# Notebook: an antibody Fv against a TfoX/Sxy family protein

## The starting design

The target was a TfoX/Sxy family protein from Candidatus Methanofastidiosa archaeon; the sequence used may be only one domain of it. The binder was an antibody Fv, a heavy and a light variable domain. Structures and outcomes alike were computed, and nothing here was measured in the laboratory.

Target sequence: MSWNKSPPELIELFADLNEPFECERKKMFGYPVCYVNGNMFTGLYEDKIIIRLSNEEKEEALSKKELFGPFESMGKTMKQYVTIIDPLTKERSFIASWLNKSFEYTKSLPPKEKKKG

Starting design: VH: DVQLQESGPSLVKPSQTLSLTCSVTGDSISSGLWSWIRKFPGNRLEYMGYVGSSGYEYYNPSLKSRISITRDTSKNQYYLDLNSVTTEDTATYYCANNGLAYWGQGTLVTVSA VL: DIVLTQSPATLSVTPGNSVSLSCRASQSVGQLLHWYQQKSHESPRLLIKAFGRRVSGIPSRFSGSGSGTDFTLSINSVETEDFGMYFCQQDARRPYTFGGGTKLEIK

Backbone model:
């Protein structure tokens, strides 16, 4: 499988904006990802930020097509997630507010046991 | 535990380059963001800039033509160079990690003829 | 640049009483505002992260609130170890900036 690497500036922005959250930081297919209670809430995919959201928040986000898109991987739509498009062009407070929504939602989900990689 | 320690001269003459070292233990500087902050007399703090794990750098625009932040991952150290200093650069200089959760003890640098 | 204005500049309090420290931003920072304590001859200590998240190990008597341009650090039942300088800091927009500080001192 061949994926485009995330821009270095995006990797550093992602780490910086996720600093406030108490989460487990890992890599998945070479991309940084963050877990809370064993559930992934956010990660990078190529040049986008992916976030897990409730159905209601997902519908709000996807109504804003210049800001968000669906998360598609391996020919499937990952229904629990959306992507933040062109994150390096967005205000830090915009991205941070959606990361916070994602963190709080995902933290409320039933915990999962860690998987060995 | 992450620990940071500044080192370098305490006195620098005007027009010279101020050079400081931050030595880091308990974490690798090959990941994360590594910052410099200074505190002027009168309790004013200024965020100076950082160097990231990918080598990406950010500098406060007020310092952009004079500042350089570099790193040596083999020594687990990163550095501040501030060119063409004046007495207005007299301050306590701090190094700090990503999120500014861990700070060095600070080092006072006086710029005086 | 976003200017952070802290008030009051000095706050005198008797231990056991509660206080509130103000930080106002010249333009919105969302919730990307942080609070630090600095005691004499010490480095700044992070108390409250963005979104009002208290750092692990910081006593529960410290709390942060606010969003946009108006922020408050509250200290319930001030203890003698709490005296020192308090700074707010924003990282919503470059350049990142700090407030001028509030000195908390014994009355």
């Amino acid at each position: 499988m061949s994926w485009n690497k995330s821009p270095p500036e995006l990797i550093e922005l992602f780490a910086d904006l996720n600093e406030p959250f108490e989460c487990e930081r890992k890599k998945m297919f070479g991309y940084p990802v963050c877990y809370v209670n064993g559930n992934m809430f956010t990660g990078l995919y190529e040049d986008k930020i992916i976030i897990r959201l409730s159905n209601e928040e997902k519908e709000e986000a996807l109504s804003k097509k210049e800001l968000f898109g669906p998360f598609e991987s391996m020919g499937k739509t990952m229904k629990q997630y959306v992507t933040i498009i062109d994150p390096l062009t967005k205000e830090r407070s915009f991205i941070a507010s959606w990361l916070n929504k994602s963190f709080e939602y995902t933290k409320s989900l039933p915990p999962k046991e860690k998987k060995k990689g | 535990d992450v620990q940071l320690q500044e080192s370098g001269p305490s006195l620098v003459k005007p027009s010279q380059t101020l050079s400081l070292t931050c030595s880091v233990t308990g974490d690798s500087i090959s990941s994360g963001l590594w910052s410099w902050i200074r505190k002027f007399p009168g309790n004013r703090l200024e965020y100076m800039g950082y160097v990231g794990s990918s080598g990406y750098e950010y500098y406060n625009p007020s310092l952009k033509s004079r500042i350089s932040i570099t790193r040596d991952t083999s020594k687990n150290q990163y550095y501040l160079d501030l060119n063409s200093v004046t007495t207005e650069d007299t301050a306590t200089y701090y190094c700090a990690n990503n999120g500014l959760a861990y700070w060095g003890q600070g080092t006072l640098v006086t710029v005086s003829a | 640049d976003i200017v952070l204005t802290q008030s009051p500049a000095t706050l005198s309090v008797t231990p056991g009483n509660s206080v509130s420290l103000s930080c106002r931003a010249s333009q919105s920072v969302g919730q990307l505002l942080h609070w630090y304590q600095q005691k004499s001859h010490e480095s700044p200590r992070l108390l409250i992260k963005a979104f009002g998240r208290r750092v692990s190990g910081i006593p529960s008597r410290f709390s942060g609130s606010g969003s946009g341009t108006d922020f408050t650090l509250s200290i319930n039942s001030v203890e003698t170890e709490d005296f020192g300088m308090y700074f707010c800091q924003q990282d919503a927009r470059r350049p990142y900036t700090f407030g001028g500080g509030t000195k908390l001192e014994i009355k």

Residues are numbered sequentially along each chain, not by an antibody scheme.

In the predicted complex, the heavy chain sat over an acidic stretch of target helix. Heavy Leu33, in CDR-H1, lay against target Glu12 and Asp16. In CDR-H2, heavy Tyr56 packed against target Glu9 and hydrogen-bonded to it, heavy Ser53 gave a backbone hydrogen bond to target Glu12, and heavy Ser54 hydrogen-bonded to Glu12 while touching target Pro8.

The light chain covered a more mixed surface. Light Phe51, in CDR-L2, nestled among target Phe21, Ala96, Ser97 and Asn100. Its neighbour light Arg53 packed against target Pro20, Phe21 and Phe103, hydrogen-bonded to Asn100 and formed a salt bridge with Glu104. Light Leu32, in CDR-L1, covered target Arg92, Ser93 and Ala96. In CDR-L3, light Asp91 paired with target Arg92, light Arg93 paired with target Glu91, and light Tyr96 hydrogen-bonded to Arg92. This design was the first incumbent.

## Heavy Leu33 to Phe, heavy Ala101 to Arg

This mutant joined a CDR-H1 mutation to one in CDR-H3. It was expected to leave affinity about where it was, so the incumbent stayed. Heavy Phe33 kept its packing against target Asp16 but lost Glu12. Heavy Arg101, like the alanine before it, made no steady contact with the target. One greasy side chain had replaced another, which probably explains why so little changed.

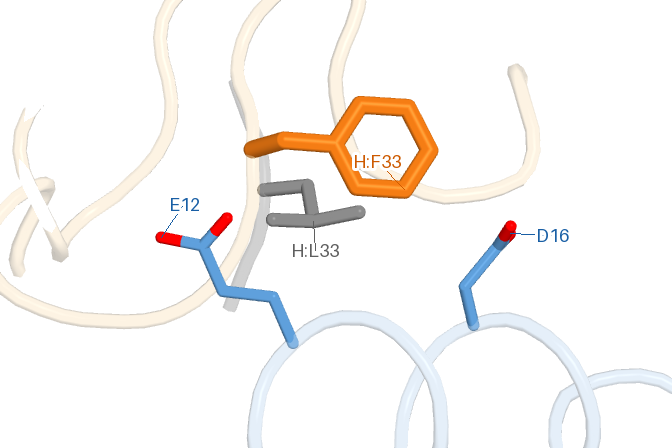
Heavy Leu33 to Phe beside target Glu12 and Asp16, with the old side chain in gray, the new one in orange and the target's residues in blue. The close-ups each come from a single predicted structure, whose polar contacts are dashed; the discussion ignores those that don't recur across predictions.

## Heavy Tyr56 to Arg

A single mutation in CDR-H2 exchanged an aromatic ring for a positive charge. The mutant was expected to enhance affinity and became the new incumbent. Heavy Arg56 still packed against target Glu9, but tyrosine's hydrogen bond was gone, and heavy Ser54 no longer touched target Pro8. The contacts alone do not explain the gain. A plausible inference is that a positive charge suited the acidic surroundings of Glu9 and Glu12.

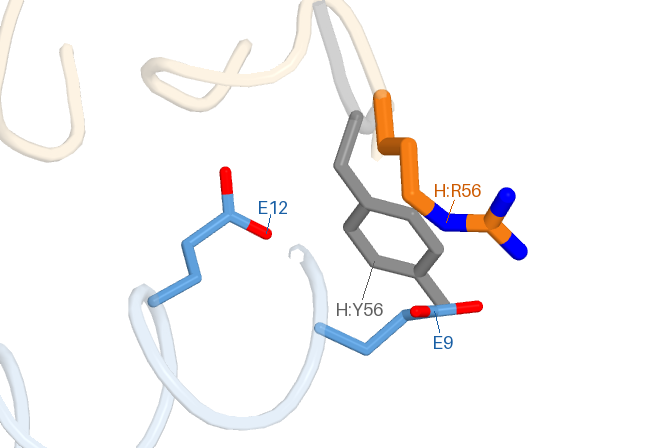
Heavy Tyr56 to Arg, drawn with target Glu9 and Glu12.

## Heavy Asn98 to Arg

Another single mutation put arginine into CDR-H3, where asparagine had only grazed target Ala15, Asp16 and Glu19. This mutant was expected to reduce affinity, and the incumbent was kept. Heavy Arg98 did form a salt bridge with target Asp16, yet it also came close to target Arg92, another positive charge. That repulsion may have offset the new pairing. A salt bridge gained is not automatically a better interface.

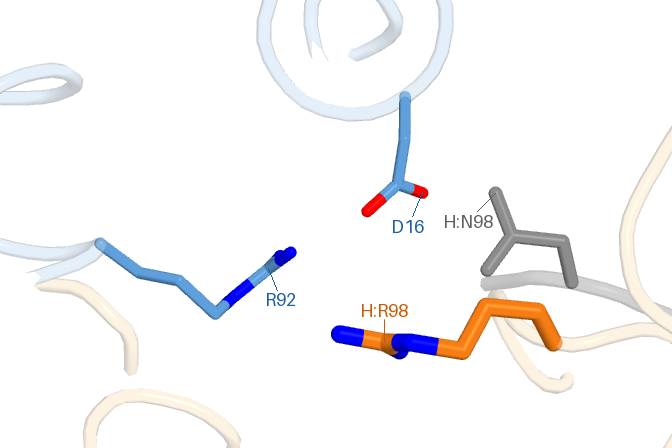
Heavy Asn98 to Arg near target Asp16 and Arg92, with the old binder laid onto the new pose.

## Heavy Arg56 to Gln, light Phe51 to Trp

Here the mutations fell in the second CDR of each chain. Together they were expected to reduce affinity greatly, and the incumbent stood. Heavy Gln56 lost steady contact with target Glu9. Light Trp51 left target Phe21, Ala96, Ser97 and Asn100, and lay against Leu17 and Pro20 instead.

The whole binder shifted. Light Arg53 moved onto target Glu19, and light Ala92 gained a backbone hydrogen bond with the backbone of target Arg92, while heavy Ser53 lost its own to Glu12. The larger tryptophan may not have fitted where phenylalanine had, though the pair cannot show which mutation cost more.

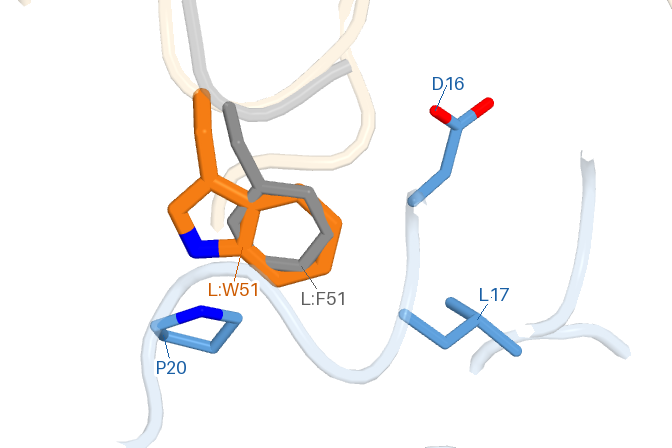
Light Phe51 to Trp with target Asp16, Leu17 and Pro20, the old binder laid onto the new pose.

## Heavy Ser53 to Asp, light Arg53 to Glu

Both mutations introduced negative charge, one in each chain. The mutant was expected to reduce affinity greatly and was not carried forward. Its binding pose was too uncertain to read any new contacts from. In the incumbent, heavy Ser53 gave a backbone hydrogen bond to target Glu12, and light Arg53 was paired with target Glu104. Placing acids near those acids would be expected to cause repulsion, a likely contributor here, but the two mutations were not separated.

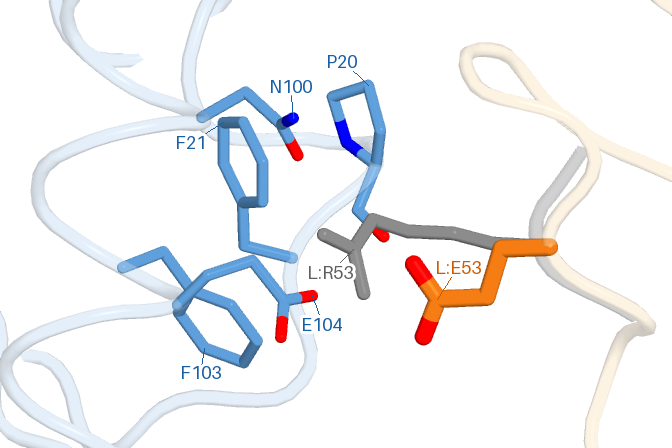
Light Arg53 to Glu with target Pro20, Phe21, Asn100, Phe103 and Glu104, the mutant laid onto the earlier design's pose.

## Heavy Ser53 to Lys, heavy Gly99 to Gln

This time CDR-H2 received a positive charge and CDR-H3 a longer polar side chain. The mutant was expected to reduce affinity greatly, leaving the incumbent in place. Heavy Lys53 made only slight contact with target Glu12, and the backbone hydrogen bond from that position was lost. Heavy Gln99 packed against target Glu19, which glycine had merely brushed, and heavy Arg56 now reached Glu12. These modest exchanges do not explain so large a predicted drop.

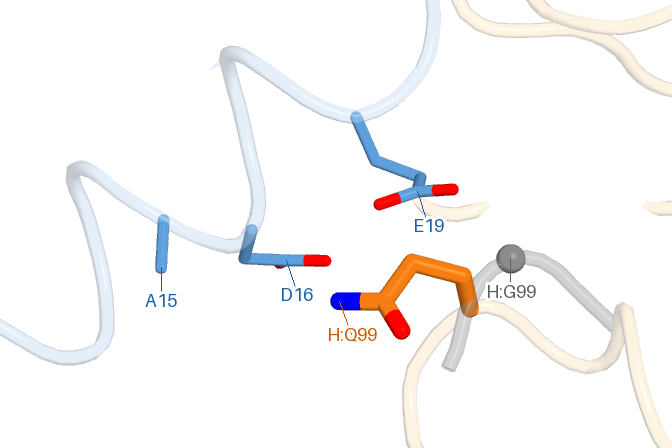
Heavy Gly99 to Gln beside target Ala15, Asp16 and Glu19.

## Heavy Leu33 to Arg, light Arg93 to Lys

One mutation added a positive charge in CDR-H1; the other kept the charge in CDR-L3 but changed its side chain. The mutant was expected to enhance affinity and became the incumbent. Heavy Arg33 kept leucine's packing against target Glu12 and Asp16 and added salt bridges with both, despite lying near target Arg92. Light Lys93 gave up arginine's salt bridge with target Glu91 and made no steady contact. The new charge pairing on the heavy side is the likelier source of the gain, but the pair was never split.

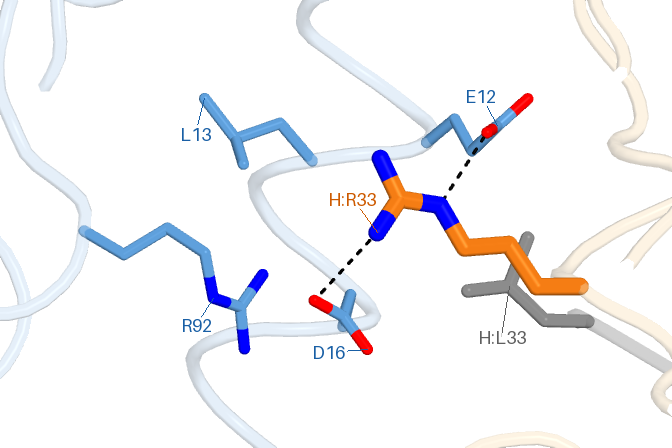
Heavy Leu33 to Arg among target Glu12, Leu13, Asp16 and Arg92.

## Heavy Ile29 to Val

This CDR-H1 mutation trimmed one greasy side chain to a slightly smaller one. Affinity was expected to remain essentially unchanged, and the incumbent was retained. Neither residue made steady contact with the target. Elsewhere, heavy Asn98 gained a hydrogen bond to target Asp16 and heavy Ser54 stopped packing against Glu9. A small change away from the target offered little reason for a large effect.

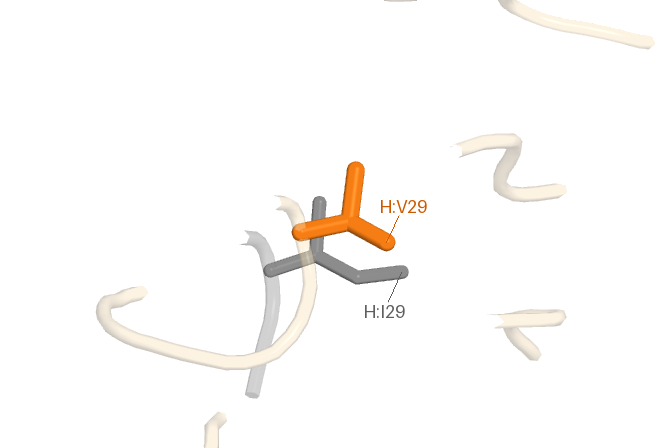
Heavy Ile29 to Val, with no target residue close enough to be drawn.

## Heavy Gly32 to Tyr, heavy Ser53 to Asp, light Phe51 to His

Three mutations were made at once, in CDR-H1, CDR-H2 and CDR-L2. The mutant was expected to reduce affinity, so the incumbent held. Heavy Tyr32 packed against target Glu12, but heavy Arg33 no longer did. Heavy Asp53 moved its backbone hydrogen bond from Glu12 to target Glu9. Light His51 kept company only with target Pro20, having lost Phe21, Ala96, Ser97 and Asn100. Histidine is smaller and more polar than phenylalanine, which may have weakened that packing; the share owed to each mutation is unknown.

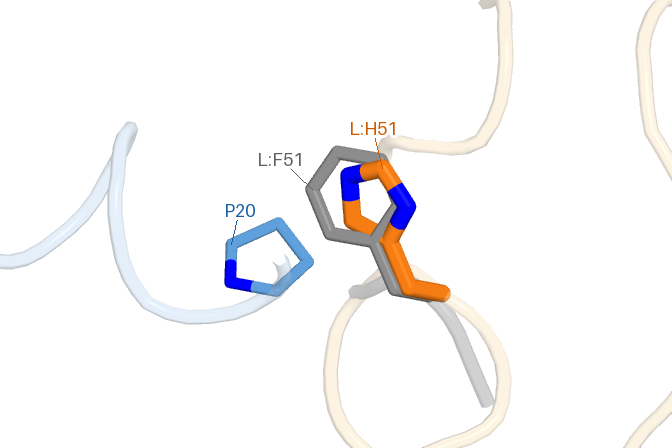
Light Phe51 to His at target Pro20, with the old binder laid onto the new pose.

## Heavy Asn98 to Tyr, light Leu32 to Pro, light Ser56 to Asp

This mutant altered CDR-H3, CDR-L1 and CDR-L2 together. It was expected to reduce affinity greatly, and the incumbent remained. No new contacts could be read with confidence. Heavy Asn98 had packed against target Asp16 and Glu19 and hydrogen-bonded to Glu19, light Leu32 had covered Arg92, Ser93 and Ala96, and light Ser56 had only skimmed Glu22. Proline restricts the backbone and could have disturbed CDR-L1, but the contacts cannot assign blame.

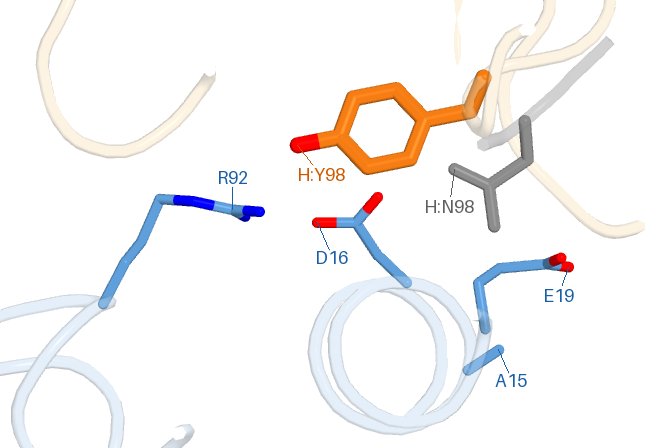
Heavy Asn98 to Tyr near target Ala15, Asp16, Glu19 and Arg92, with the mutant laid onto the earlier design's pose.

## Heavy Tyr50 to His, heavy Asn98 to Arg, light Tyr96 to Phe

Arginine returned to heavy position 98, now beside heavy Arg33 and with two further mutations. The mutant was expected to enhance affinity and became the incumbent. Heavy Arg98 formed salt bridges with target Glu12 and Asp16 and packed against Ala15 and Glu19. Light Phe96 lay against target Arg92, which tyrosine had scarcely met, while heavy His50 made no steady contact.

Heavy Arg33 let go of Glu12 as Arg98 took it up. The richer acidic pairing probably helped, but the same arginine had been unfavorable alone in an earlier background, so its value appears to depend on context.

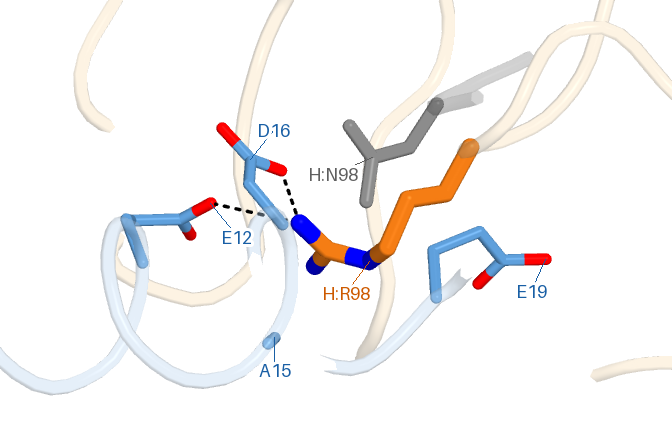
Heavy Asn98 to Arg with target Glu12, Ala15, Asp16 and Glu19.

## Heavy His50 to Tyr, heavy Arg56 to Tyr

Two CDR-H2 positions returned to tyrosine. Affinity was expected to stay much the same, and the incumbent was kept. Heavy Tyr50 packed against and hydrogen-bonded to target Glu12. Heavy Tyr56 also packed there, giving up arginine's salt bridge with Glu9. Heavy Arg33 gained salt bridges with Glu12 and Glu19, whereas heavy Ser53 lost its hydrogen bonds to Glu12. These gains may have balanced the losses. Heavy Arg98 also neared target Arg92, so that closeness need not be costly by itself.

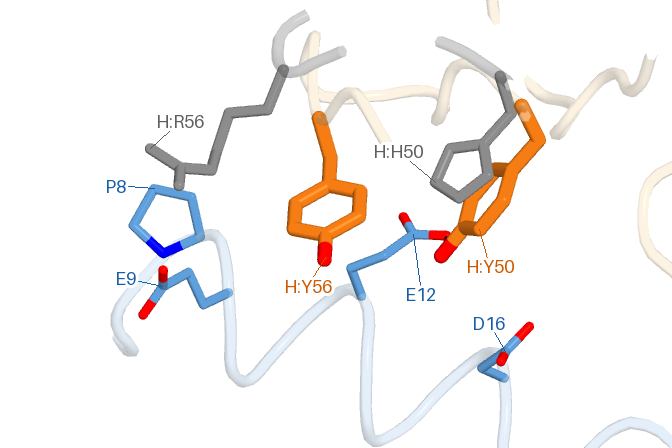
Heavy Arg56 to Tyr and heavy His50 to Tyr around target Pro8, Glu9, Glu12 and Asp16.

## Heavy Gly52 to Phe, light Val29 to Trp, light Leu32 to Val

Two mutations added large aromatic rings, and the third shortened a greasy side chain. The mutant was expected to reduce affinity greatly and was set aside. Heavy Phe52 packed against target Glu12, but heavy Ser53 lost its hydrogen bonds there. Light Trp29 gave a backbone hydrogen bond to target Ser93. Light Val32 only skimmed Ser93 and Ala96 and lost Arg92. Valine's shorter reach may account for part of the decline, though not demonstrably for all of it.

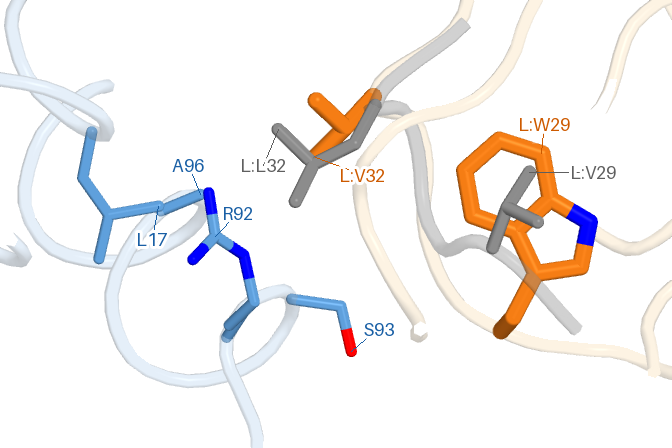
Light Leu32 to Val and light Val29 to Trp with target Leu17, Arg92, Ser93 and Ala96.

## Heavy Arg98 to Tyr, light Ser56 to Lys

This mutant removed the CDR-H3 arginine and added a lysine in CDR-L2. It was expected to reduce affinity; the incumbent stayed. Heavy Tyr98 hydrogen-bonded to target Asp16 and Arg92 and packed against Asp16, but the salt bridges with Glu12 and Asp16 were gone. Light Lys56 found no steady contact. Losing a positive charge among acids is a reasonable explanation, with some doubt left by the second mutation.

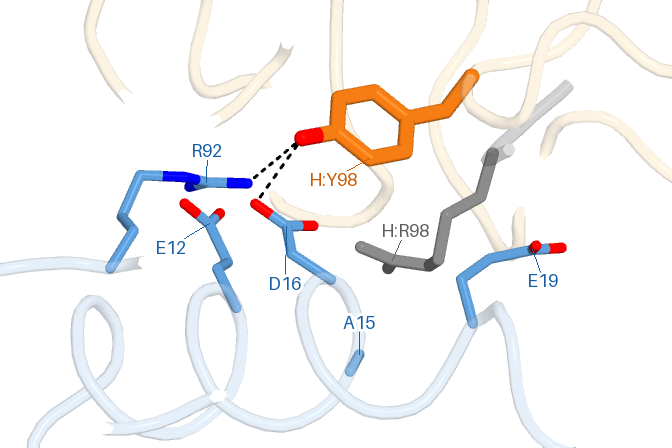
Heavy Arg98 to Tyr beside target Glu12, Ala15, Asp16, Glu19 and Arg92.

## Heavy Arg56 to Tyr

Tyrosine was tested at heavy position 56 by itself. No real change in affinity was expected, and the incumbent was not replaced. Heavy Tyr56 lost the salt bridge with target Glu9 but packed against both Glu9 and Glu12. Broader packing may have made up for the lost charge, which now mattered less than in the starting background.

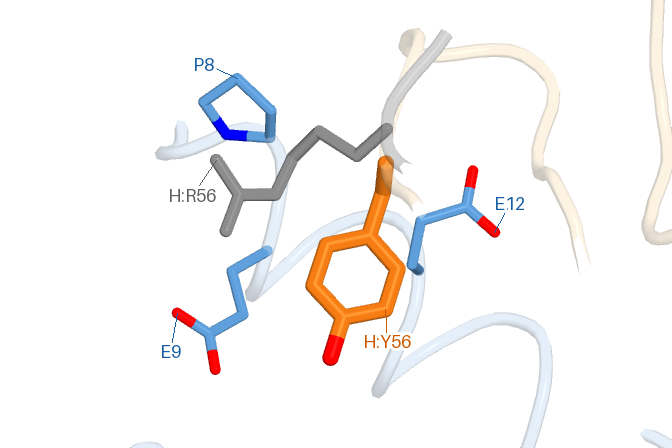
Heavy Arg56 to Tyr with target Pro8, Glu9 and Glu12.

## The final design

The overall best was the mutant that brought in heavy His50, heavy Arg98 and light Phe96, on top of heavy Arg56, heavy Arg33 and light Lys93. It was expected to enhance affinity greatly over the starting design, and its interface was predicted with confidence. In that model, light Lys93 did pair with target Glu91.

Final design: VH: DVQLQESGPSLVKPSQTLSLTCSVTGDSISSGRWSWIRKFPGNRLEYMGHVGSSGREYYNPSLKSRISITRDTSKNQYYLDLNSVTTEDTATYYCANRGLAYWGQGTLVTVSA VL: DIVLTQSPATLSVTPGNSVSLSCRASQSVGQLLHWYQQKSHESPRLLIKAFGRRVSGIPSRFSGSGSGTDFTLSINSVETEDFGMYFCQQDAKRPFTFGGGTKLEIK

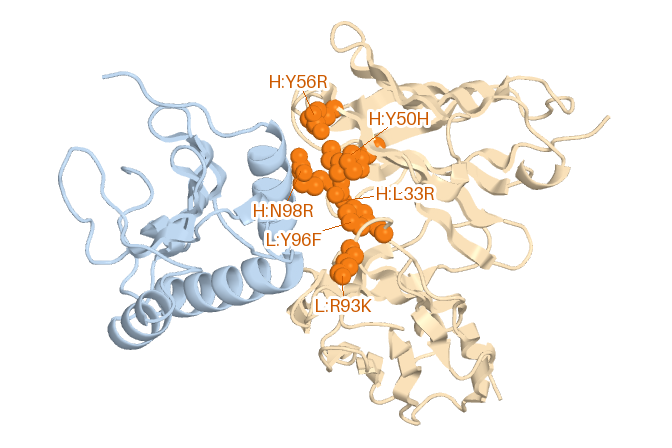
The whole final complex, with the target in pale blue, the binder in pale orange and the side chains that differ from the start as orange spheres.

## What this target wants from a binder

The predictions favored positive charge from the heavy chain over target Glu9, Glu12, Asp16 and Glu19. Arginine at heavy 33 and heavy 98 fitted that pattern, although the first arrived with another mutation and the second helped only in a later, combined background. Heavy 56 accepted arginine or tyrosine once those arginines were present; glutamine fared poorly there, but only alongside light Trp51.

Heavy Ser53 looked best left small, with its backbone near Glu12. Every mutant carrying aspartate or lysine there was predicted to be weaker, always with other mutations present.

On the light chain, the predictions favored phenylalanine at 51 against target Phe21, Ala96, Ser97 and Asn100, and leucine at 32 over Arg92, Ser93 and Ala96. Arginine at 53 suited Glu104 and its neighbours. Replacements at all three positions accompanied predicted losses, but none was tested alone. Light Phe96 against Arg92 was part of a favorable combination. Light Lys49 and Ala50, against Pro20, were never varied.

The advice is therefore to avoid new acids facing the target's acids, to be wary of resizing the light-chain packing residues, and to judge each added charge by its surroundings as well as by the salt bridge it forms.